# Mutating a minibinder against an archaeal tRNA methyltransferase

The target was tRNA (cytidine(56)-2'-O)-methyltransferase from Archaea.

Target sequence: MRIEVLRLGHRFARDKRISTHLGLVSRAFGADKLVMDVHDPHVEDSIQQVVSEWGGSFTVSSTIDWRKYIRDFDGDSIHLTMYGININKAPELALSGNRDKLVVLGGKKVPSEVYQLADYNIAVGNQPHSEVAALAVYLDRLYKGLELDKEFGGGKKIIPQEHGKRVEG

Starting binder: MTILELIMKYLGGVNDKLAENPDGPLSEEDQEDLRIGQEIFKKEHPEYKDKTMAEILRILRAAQ

Structure prediction before any mutation:
């Protein structure tokens, strides 16, 4: 199963941190790619540096046509929105590993067309909160926690400690 | 590079707002995002560093 994340509505001046965090969460929680709707090389370079140091095959890019990206994706499109169907009542196929997933999220002014283009509109709770949290919870439900055991094979590796910090590499 | 690629890749969010209100002024946030997008473009295409956006669009249109 391949998972891509599409973040809509990236703002150059205000969204560098949140788009970078979404990339890092996407990687750590088992997604394969972040796609943004504009080209921000600062965000891309920040995520690529984490991949180079910590390993894995995660990629980041942009698209010039996000509507076509959703329509042409060979898999299920999952729009994470507080207005969606509660994840605990979601259709089984929205949380099934049988097809690839395009997870679509964005800021407060996502075009209403997204609700019609997506195969599923899913709420990680029907309350306002962080899109970073929504992404993490959705991916963890999709992978049933097994993504958190993934080994990345990078030059740096955390060695878990009960009472301290240890990094090898 | 096409004019559409330039607009969507570097100016996309501001372009969407102009499409909604073509006669409206840009907010300070939108003006800053436009400026940042243009800076990214010129950094990646240094042959245009001393040109205005109008000059760049004219060059690209002539090459289409």
């Amino acid at each position: 199963m391949r998972i891509e994340v599409l973040r809509l509505g990236h703002r150059f001046a205000r969204d560098k941190r949140i788009s970078t965090h979404l990339g890092l969460v996407s990687r750590a929680f088992g997604a394969d790619k972040l796609v943004m709707d504009v080209h921000d090389p600062h965000v891309e370079d920040s995520i690529q540096q984490v991949v180079s140091e910590w390993g894995g095959s995660f990629t980041v890019s942009s698209t010039i046509d996000w509507r076509k990206y959703i329509r042409d994706f060979d898999g299920d499109s999952i729009h994470l929105t507080m207005y969606g169907i509660n994840i605990n009542k979601a259709p089984e196929l929205a949380l099934s590993g049988n097809r690839d997933k395009l997870v679509v999220l964005g800021g407060k002014k996502v075009p209403s067309e997204v609700y019609q283009l997506a195969d599923y509109n899913i709420a990680v709770g029907n309350q306002p909160h962080s899109e970073v949290a929504a992404l993490a919870v959705y991916l963890d439900r999709l992978y049933k926690g097994l993504e958190l055991d993934k080994e990345f094979g990078g030059g740096k590796k955390i060695i878990p400690q009960e009472h301290g910090k240890r990094v090898e590499g | 590079m096409t004019i559409l690629e330039l607009i969507m890749k570097y100016l996309g969010g501001v372009n969407d707002k102009l499409a909604e209100n073509p006669d409206g002024p840009l907010s300070e946030e939108d003006q800053e995002d436009l400026r940042i997008g243009q800076e990214i473009f010129k950094k990646e295409h240094p042959e245009y560093k001393d040109k205005t956006m109008a000059e760049i669009l004219r060059i690209l249109r002539a090459a289409q």

Every structure and binding outcome described here was computed, and none was measured.

## E29T

E29, in the binder's third helix, formed salt bridges with the target's R11 and R14. After E29T, the binder was predicted to bind much as before, and the parent was kept. The short, neutral threonine only grazed the arginines, which suggests that these salt bridges added little, perhaps because water competes well for charged groups.

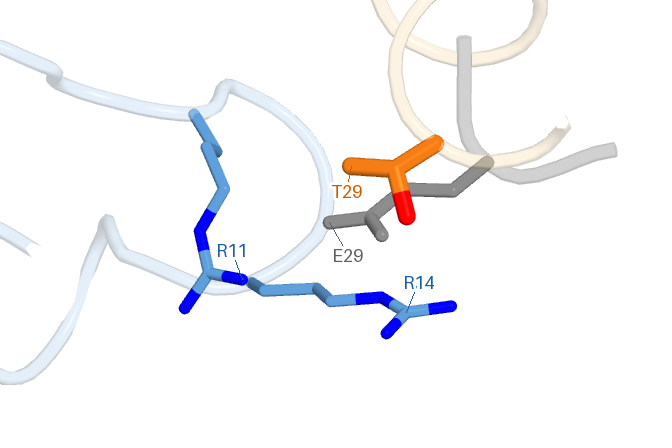
E29T beside the target's R11 and R14, with the old side chain gray, the new one orange and target residues blue. In every panel, a dashed line is a polar contact in that particular model; the text goes by what most predictions agree on, which may be fewer bonds.

## D33P

One turn along, binder residue D33 lay against the target's R11 and F12 and hydrogen-bonded to the backbone of F12 and A13. Against the target, D33P made for a far worse predicted binder and was dropped. The mutant could not be placed reliably. Proline cannot accept aspartate's side-chain hydrogen bonds, and it may also have distorted the helix.

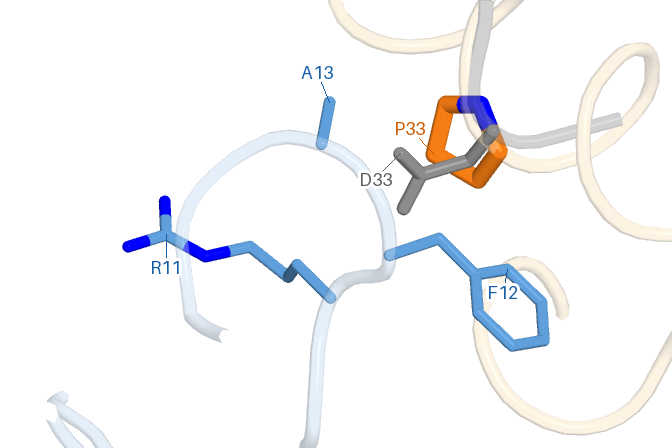
D33P laid onto the parent's pose, near the target's R11, F12 and A13.

## I40Q

The binder's I40, further along helix 3, rested against the target's F12 and P41. Consider I40Q, which greatly worsened predicted binding and was discarded. No dependable binding mode emerged. A polar amide was probably a poor substitute for isoleucine against these nonpolar rings.

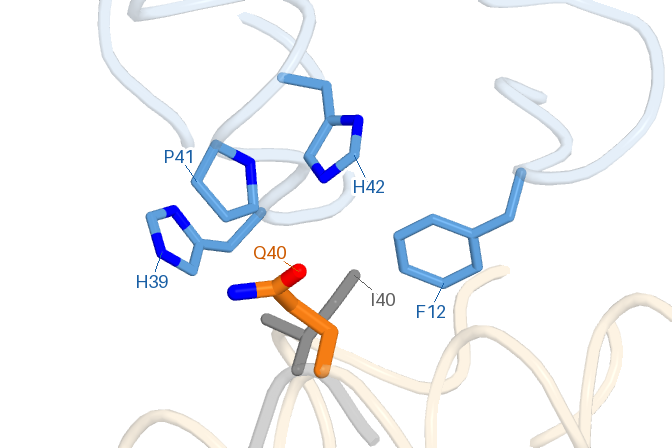
I40Q with the target's F12, H39, P41 and H42.

## E29A and G37L

This mutant changed the binder's E29, partner of the target's R11 and R14, and G37, which just brushed the target's F12. With E29A and G37L, the binder was predicted to grip the target worse, so the parent stayed. Its position on the target became uncertain. Since threonine had been tolerated at 29, crowding by leucine at 37 is the likelier cause, although the pair was not separated.

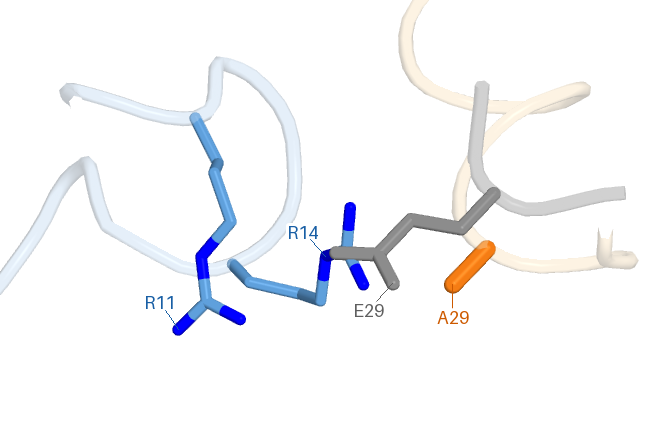
E29A near the target's R11 and R14.

## D33Y

Tyrosine replaced the binder's D33, which had hydrogen-bonded to the target backbone at F12 and A13. After D33Y, the binder was expected to bind far more loosely, and the mutation was rejected. The prediction gave no trustworthy arrangement. Together with D33P, this suggests that the target loop suited a compact hydrogen-bond acceptor, which neither ring could imitate.

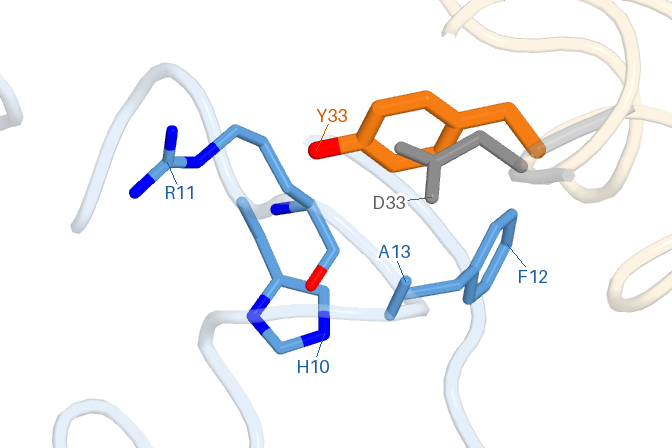
D33Y laid onto the parent's pose, beside the target's H10, R11, F12 and A13.

## E29R and E44D

The binder's E29 paired with the target's R11 and R14, while E44 touched and hydrogen-bonded to the target's H39. E29R and E44D made for a far worse modelled binder, which was set aside. It had no well-defined placement. Arginine may have been repelled by the target's arginines, or aspartate may have been too short to reach H39.

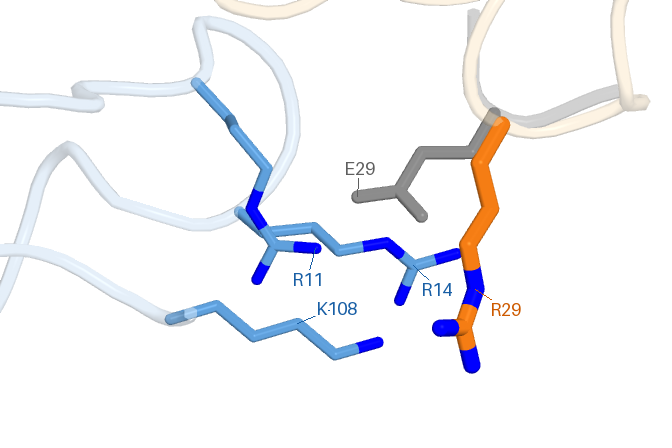
E29R among the target's R11, R14 and K108.

## M8Y and I40N

M8, in the binder's first helix, leaned on the target's I64, and I40 covered the target's F12 and P41. M8Y and I40N together worsened predicted binding and were not kept. The docking was unreliable. As with I40Q, a polar amide at 40 may have spoiled a hydrophobic contact, but the tyrosine's share is unknown.

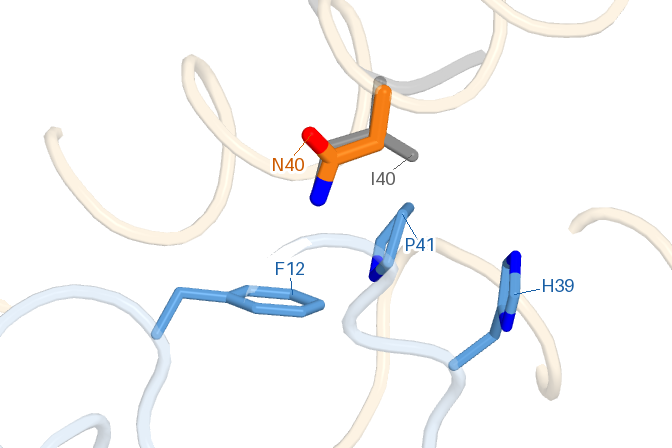
I40N with the target's F12, H39 and P41.

## E29F and I36L

Besides E29, with its salt bridges to the target's R11 and R14, this mutant changed the binder's I36, which nestled against the target's F12 and A13. With E29F and I36L, the binder's computed grip was far worse, and the parent remained. No convincing complex formed. Leucine branches differently from isoleucine and may have fitted poorly, or phenylalanine may have been too bulky beside the arginines.

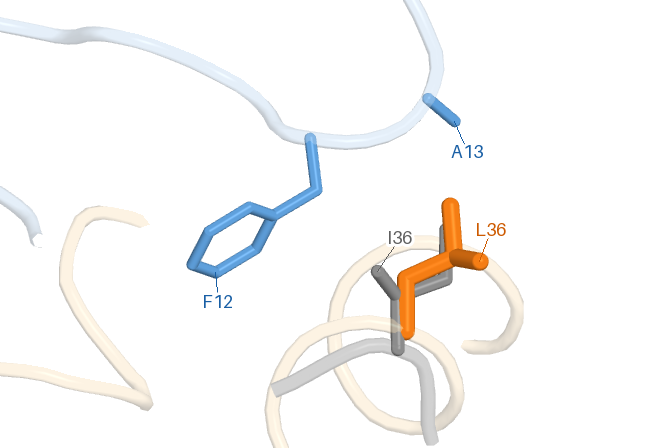
I36L against the target's F12 and A13.

## M8K and K17R

The binder's M8 contacted the target's I64, whereas K17, in helix 2, had no lasting partner on the target. After M8K and K17R, the binder was predicted to bind tighter, and this mutant became the parent.

K8 still lay against I64, as lysine's long hydrocarbon stem allows. R17 touched the target's R11 despite their like charges, and the binder's D30 and D33 gained salt bridges to R11. Better pairing around that arginine may explain the gain, though neither mutation can be credited alone.

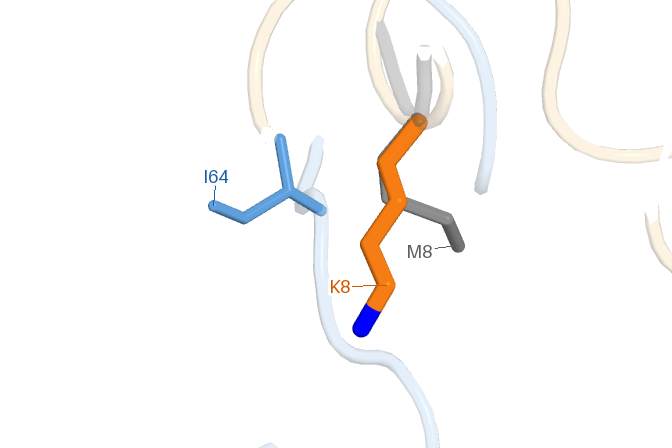
M8K beside the target's I64.

## K9Q

The binder's K9 rested on the target's H39, and their backbones shared a hydrogen bond. Against the target, K9Q made for a better predicted binder and was carried forward.

Q9 kept the backbone bond but lay against the target's I64 instead. The binder's D16 gained a hydrogen bond to the target's W66 and a salt bridge to R67, while R17 left the target's R11 and E29 stopped leaning on R14. The benefit may therefore have been indirect, arising from a small adjustment that engaged helix 2.

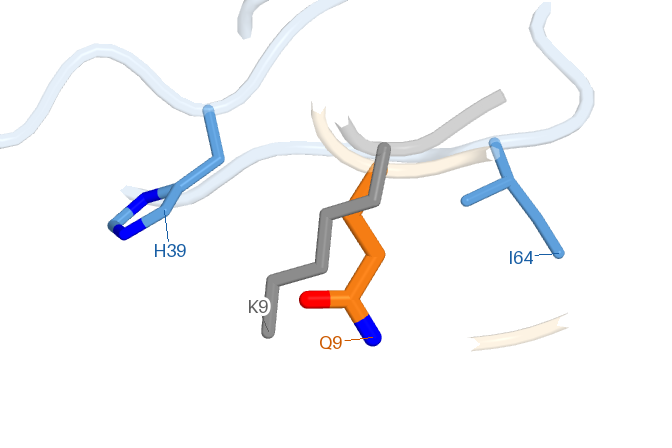
K9Q with the target's H39 and I64.

## D16W and E44Y

The binder's D16 bonded to the target's W66 and R67, and E44 hydrogen-bonded to the target's H39 and touched P41. Consider D16W with E44Y, which sharply worsened modelled binding and went no further.

The binder shifted, with W16 against the target's L8, G9, W66 and P111, and Y44 against H39 and P41. Both residues lost the polar bonds of their predecessors. Added aromatic contact apparently did not repay that loss, even with new hydrogen bonds from the binder's Y10 and D33.

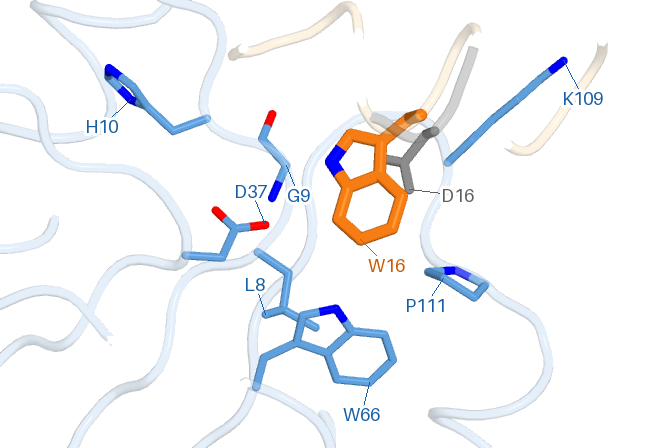
D16W with the old binder laid onto the new pose, near target residues including L8, G9, W66 and P111.

## K8L and E29D

In the parent, K8 touched the target's I64, and E29 formed a salt bridge with the target's R11. With K8L and E29D, the binder was predicted to grip about the same, so the parent was retained. L8 kept the I64 contact, and D29 paired with the target's R14 instead. Both positions seemed to allow some latitude, unless opposing effects cancelled.

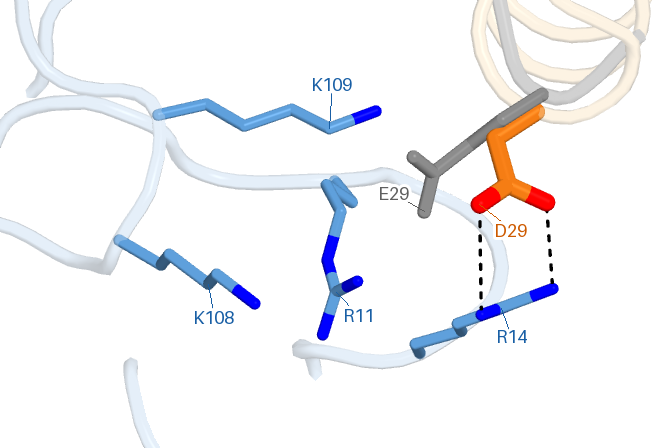
E29D near the target's R11, R14, K108 and K109.

## L11F

L11, in the binder's first helix, only skimmed the target's V38. After L11F, the binder was expected to bind more loosely, and the mutant was abandoned.

Phenylalanine hardly reached V38 either. The binder's Q9 moved from the target's I64 to H39, and D16 lost its bonds to W66 and R67. The larger ring may have disturbed the seating of helices 1 and 2, outweighing small gains along helix 3.

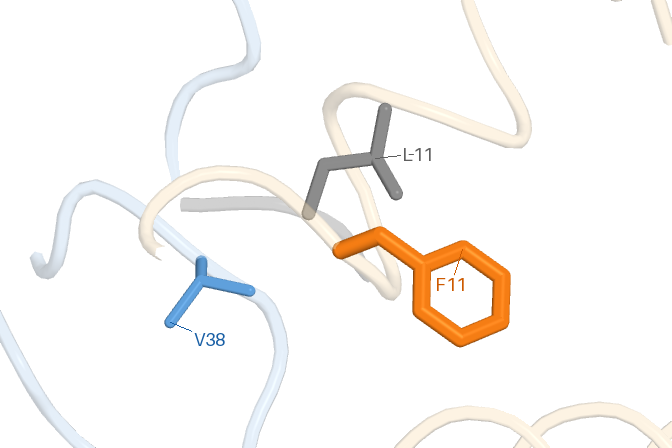
L11F near the target's V38.

## L11V and A19K

The binder's L11 was marginally in contact with the target's V38, and A19, in helix 2, had no consistent target contact. L11V and A19K made for a better predicted binder, which became the new parent.

V11 still scarcely met V38, and K19 sat near the target's R67, a like charge. These contacts do not explain the improvement, and neither mutation was tested alone.

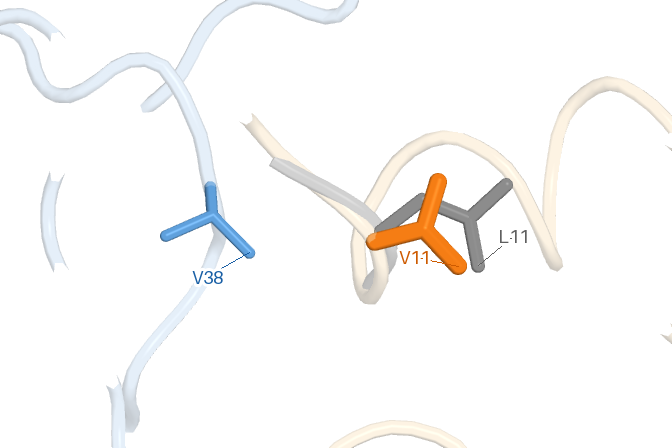
L11V near the target's V38.

## Q9Y and V11F

The binder's Q9 shared a backbone hydrogen bond with the target's H39 and touched I64, while V11 brushed V38. Q9Y with V11F worsened computed binding, and the parent stood.

Y9 kept its predecessor's contacts and added packing and hydrogen bonding with H39, but F11 gained nothing. The binder's D16 again lost the target's W66 and R67. The echo of L11F points toward phenylalanine as a cause, without clearing the tyrosine.

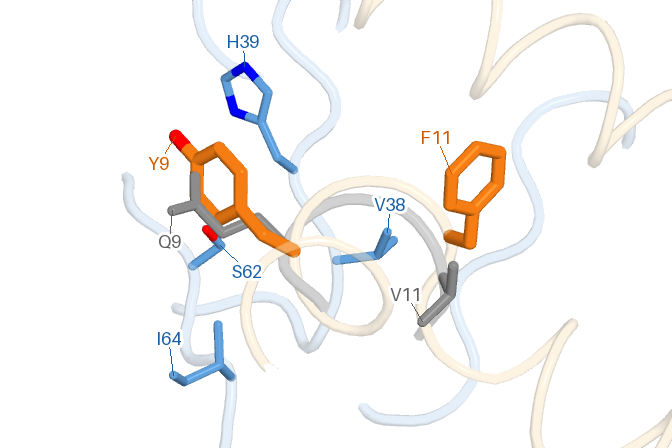
Q9Y and V11F with the target's V38, H39, S62 and I64.

## G37V

G37, in the binder's third helix, lay at the edge of the target's F12. With G37V, the binder was modelled to grip the target worse, so glycine stayed.

Valine did make fuller contact with F12, and the binder's E29 and D33 also gained contacts, so the contacts alone do not account for the decline. Valine is a poor helix former, and the earlier mutant containing G37L also hints that space here was tight.

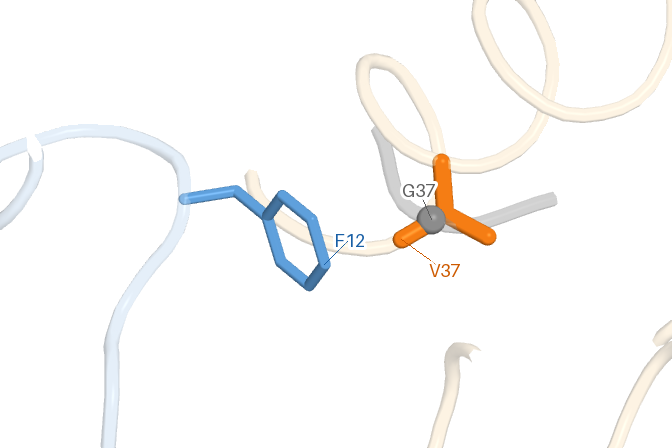
G37V beside the target's F12.

## Q9I and Y10W

The binder's Q9 held the target's H39 through its backbone and touched I64, and Y10 lay against H39. After Q9I and Y10W, predicted binding was far looser, and both were discarded.

Neither new residue kept a stable target contact, and even the backbone hydrogen bond vanished. The binder's D16 also left the target's P111, and E29 lost its salt bridge to K109. The changed side-chain shapes probably pushed this end of helix 1 away from H39.

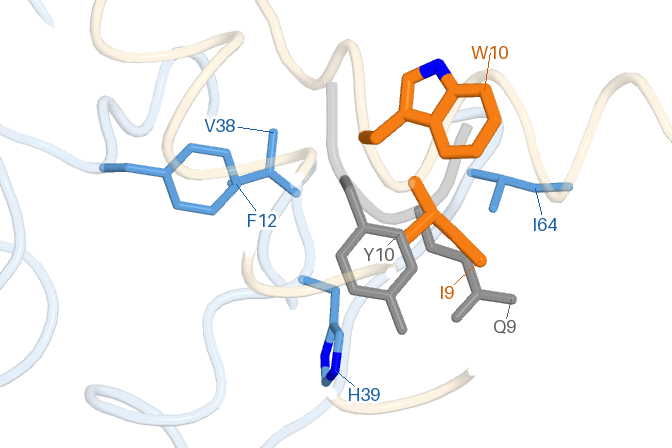
Q9I and Y10W near the target's F12, V38, H39 and I64.

## E20Q and E29P

The binder's E20, in helix 2, grazed the target's P111, while E29 now formed salt bridges with the target's R11, R14 and K109. E20Q and E29P made for a worse predicted binder and were not adopted.

Both positions lost touch with the target. Since neutral threonine had been tolerated at 29 in the starting design, proline's strain on the helix may have mattered more than the lost charge, though E20Q could have contributed.

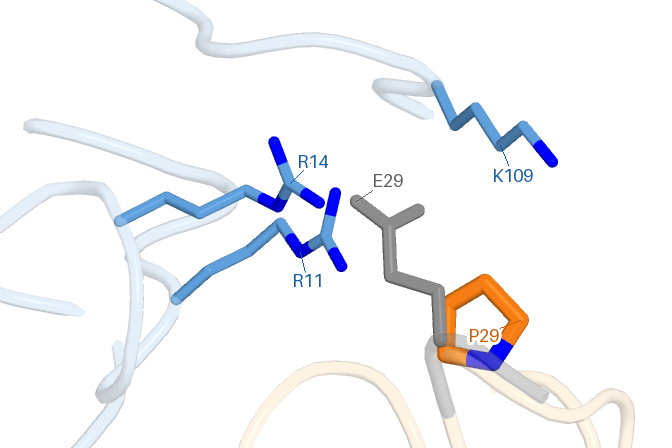
E29P near the target's R11, R14 and K109.

## D16H and I36F

The binder's D16 lay against the target's W66 and P111, hydrogen-bonding to W66 and forming a salt bridge with R67, despite the like-charged D37 nearby. The binder's I36 contacted the target's F12 and A13. Consider D16H with I36F, which greatly worsened predicted binding and left the parent in place.

H16 hydrogen-bonded to W66 and R67 but lost the salt bridge and the P111 contact. F36 kept the same neighbors as isoleucine. The lost charge, a poorer fit at 36, or both could be responsible.

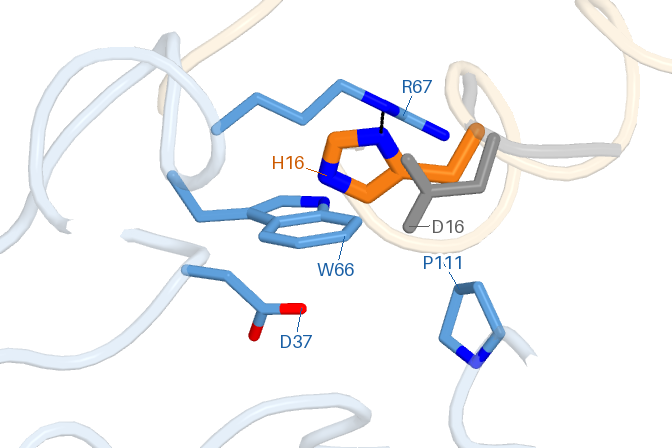
D16H with the target's D37, W66, R67 and P111.

## The final design

The best design carried M8K, K9Q, L11V, K17R and A19K. It was predicted to bind far better than the starting design, with a confidently modelled interface.

Final binder: MTILELIKQYVGGVNDRLKENPDGPLSEEDQEDLRIGQEIFKKEHPEYKDKTMAEILRILRAAQ

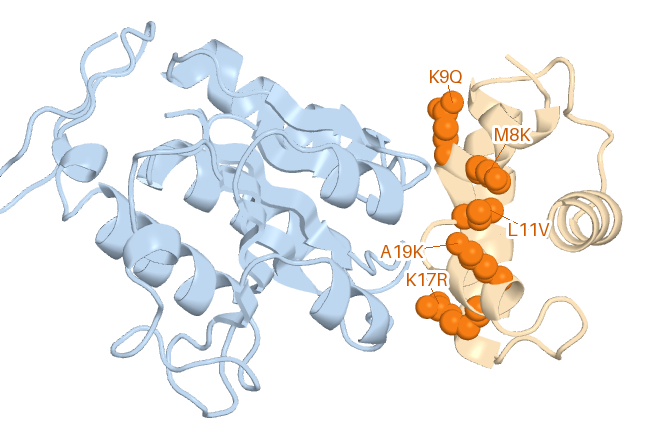
The final complex, with the target pale blue, the binder pale orange and side chains that differ from the start as orange spheres.

## What this target wants from a binder

The predictions favored a helix fitted closely to the target loop around F12. That meant aspartate at binder position 33 to hydrogen-bond to the loop's backbone, isoleucines at 36 and 40 to cover F12, A13 and P41, and glycine at 37. Mutants with proline or tyrosine at 33, polar amides at 40, or larger residues at 37 all fared worse. So did replacements at 36, although these always came with another mutation.

Around the target's H39 and I64, the predictions favored glutamine at binder position 9 with its backbone bond intact, tyrosine at 10 and glutamate at 44, the last two on the evidence of paired mutations. Lysine or leucine at 8 could cover I64. An aspartate at 16, bonded to the target's W66 and R67, accompanied the best designs, and phenylalanine at 11 went with the loss of those bonds. Binder position 29 accepted glutamate, aspartate or threonine, whereas mutants with alanine, arginine, phenylalanine or proline there did worse, always alongside another change.

Overall, the predictions favored preserving these snug contacts and polar bonds over adding bulk, since every mutant that introduced an aromatic ring was computed to bind worse.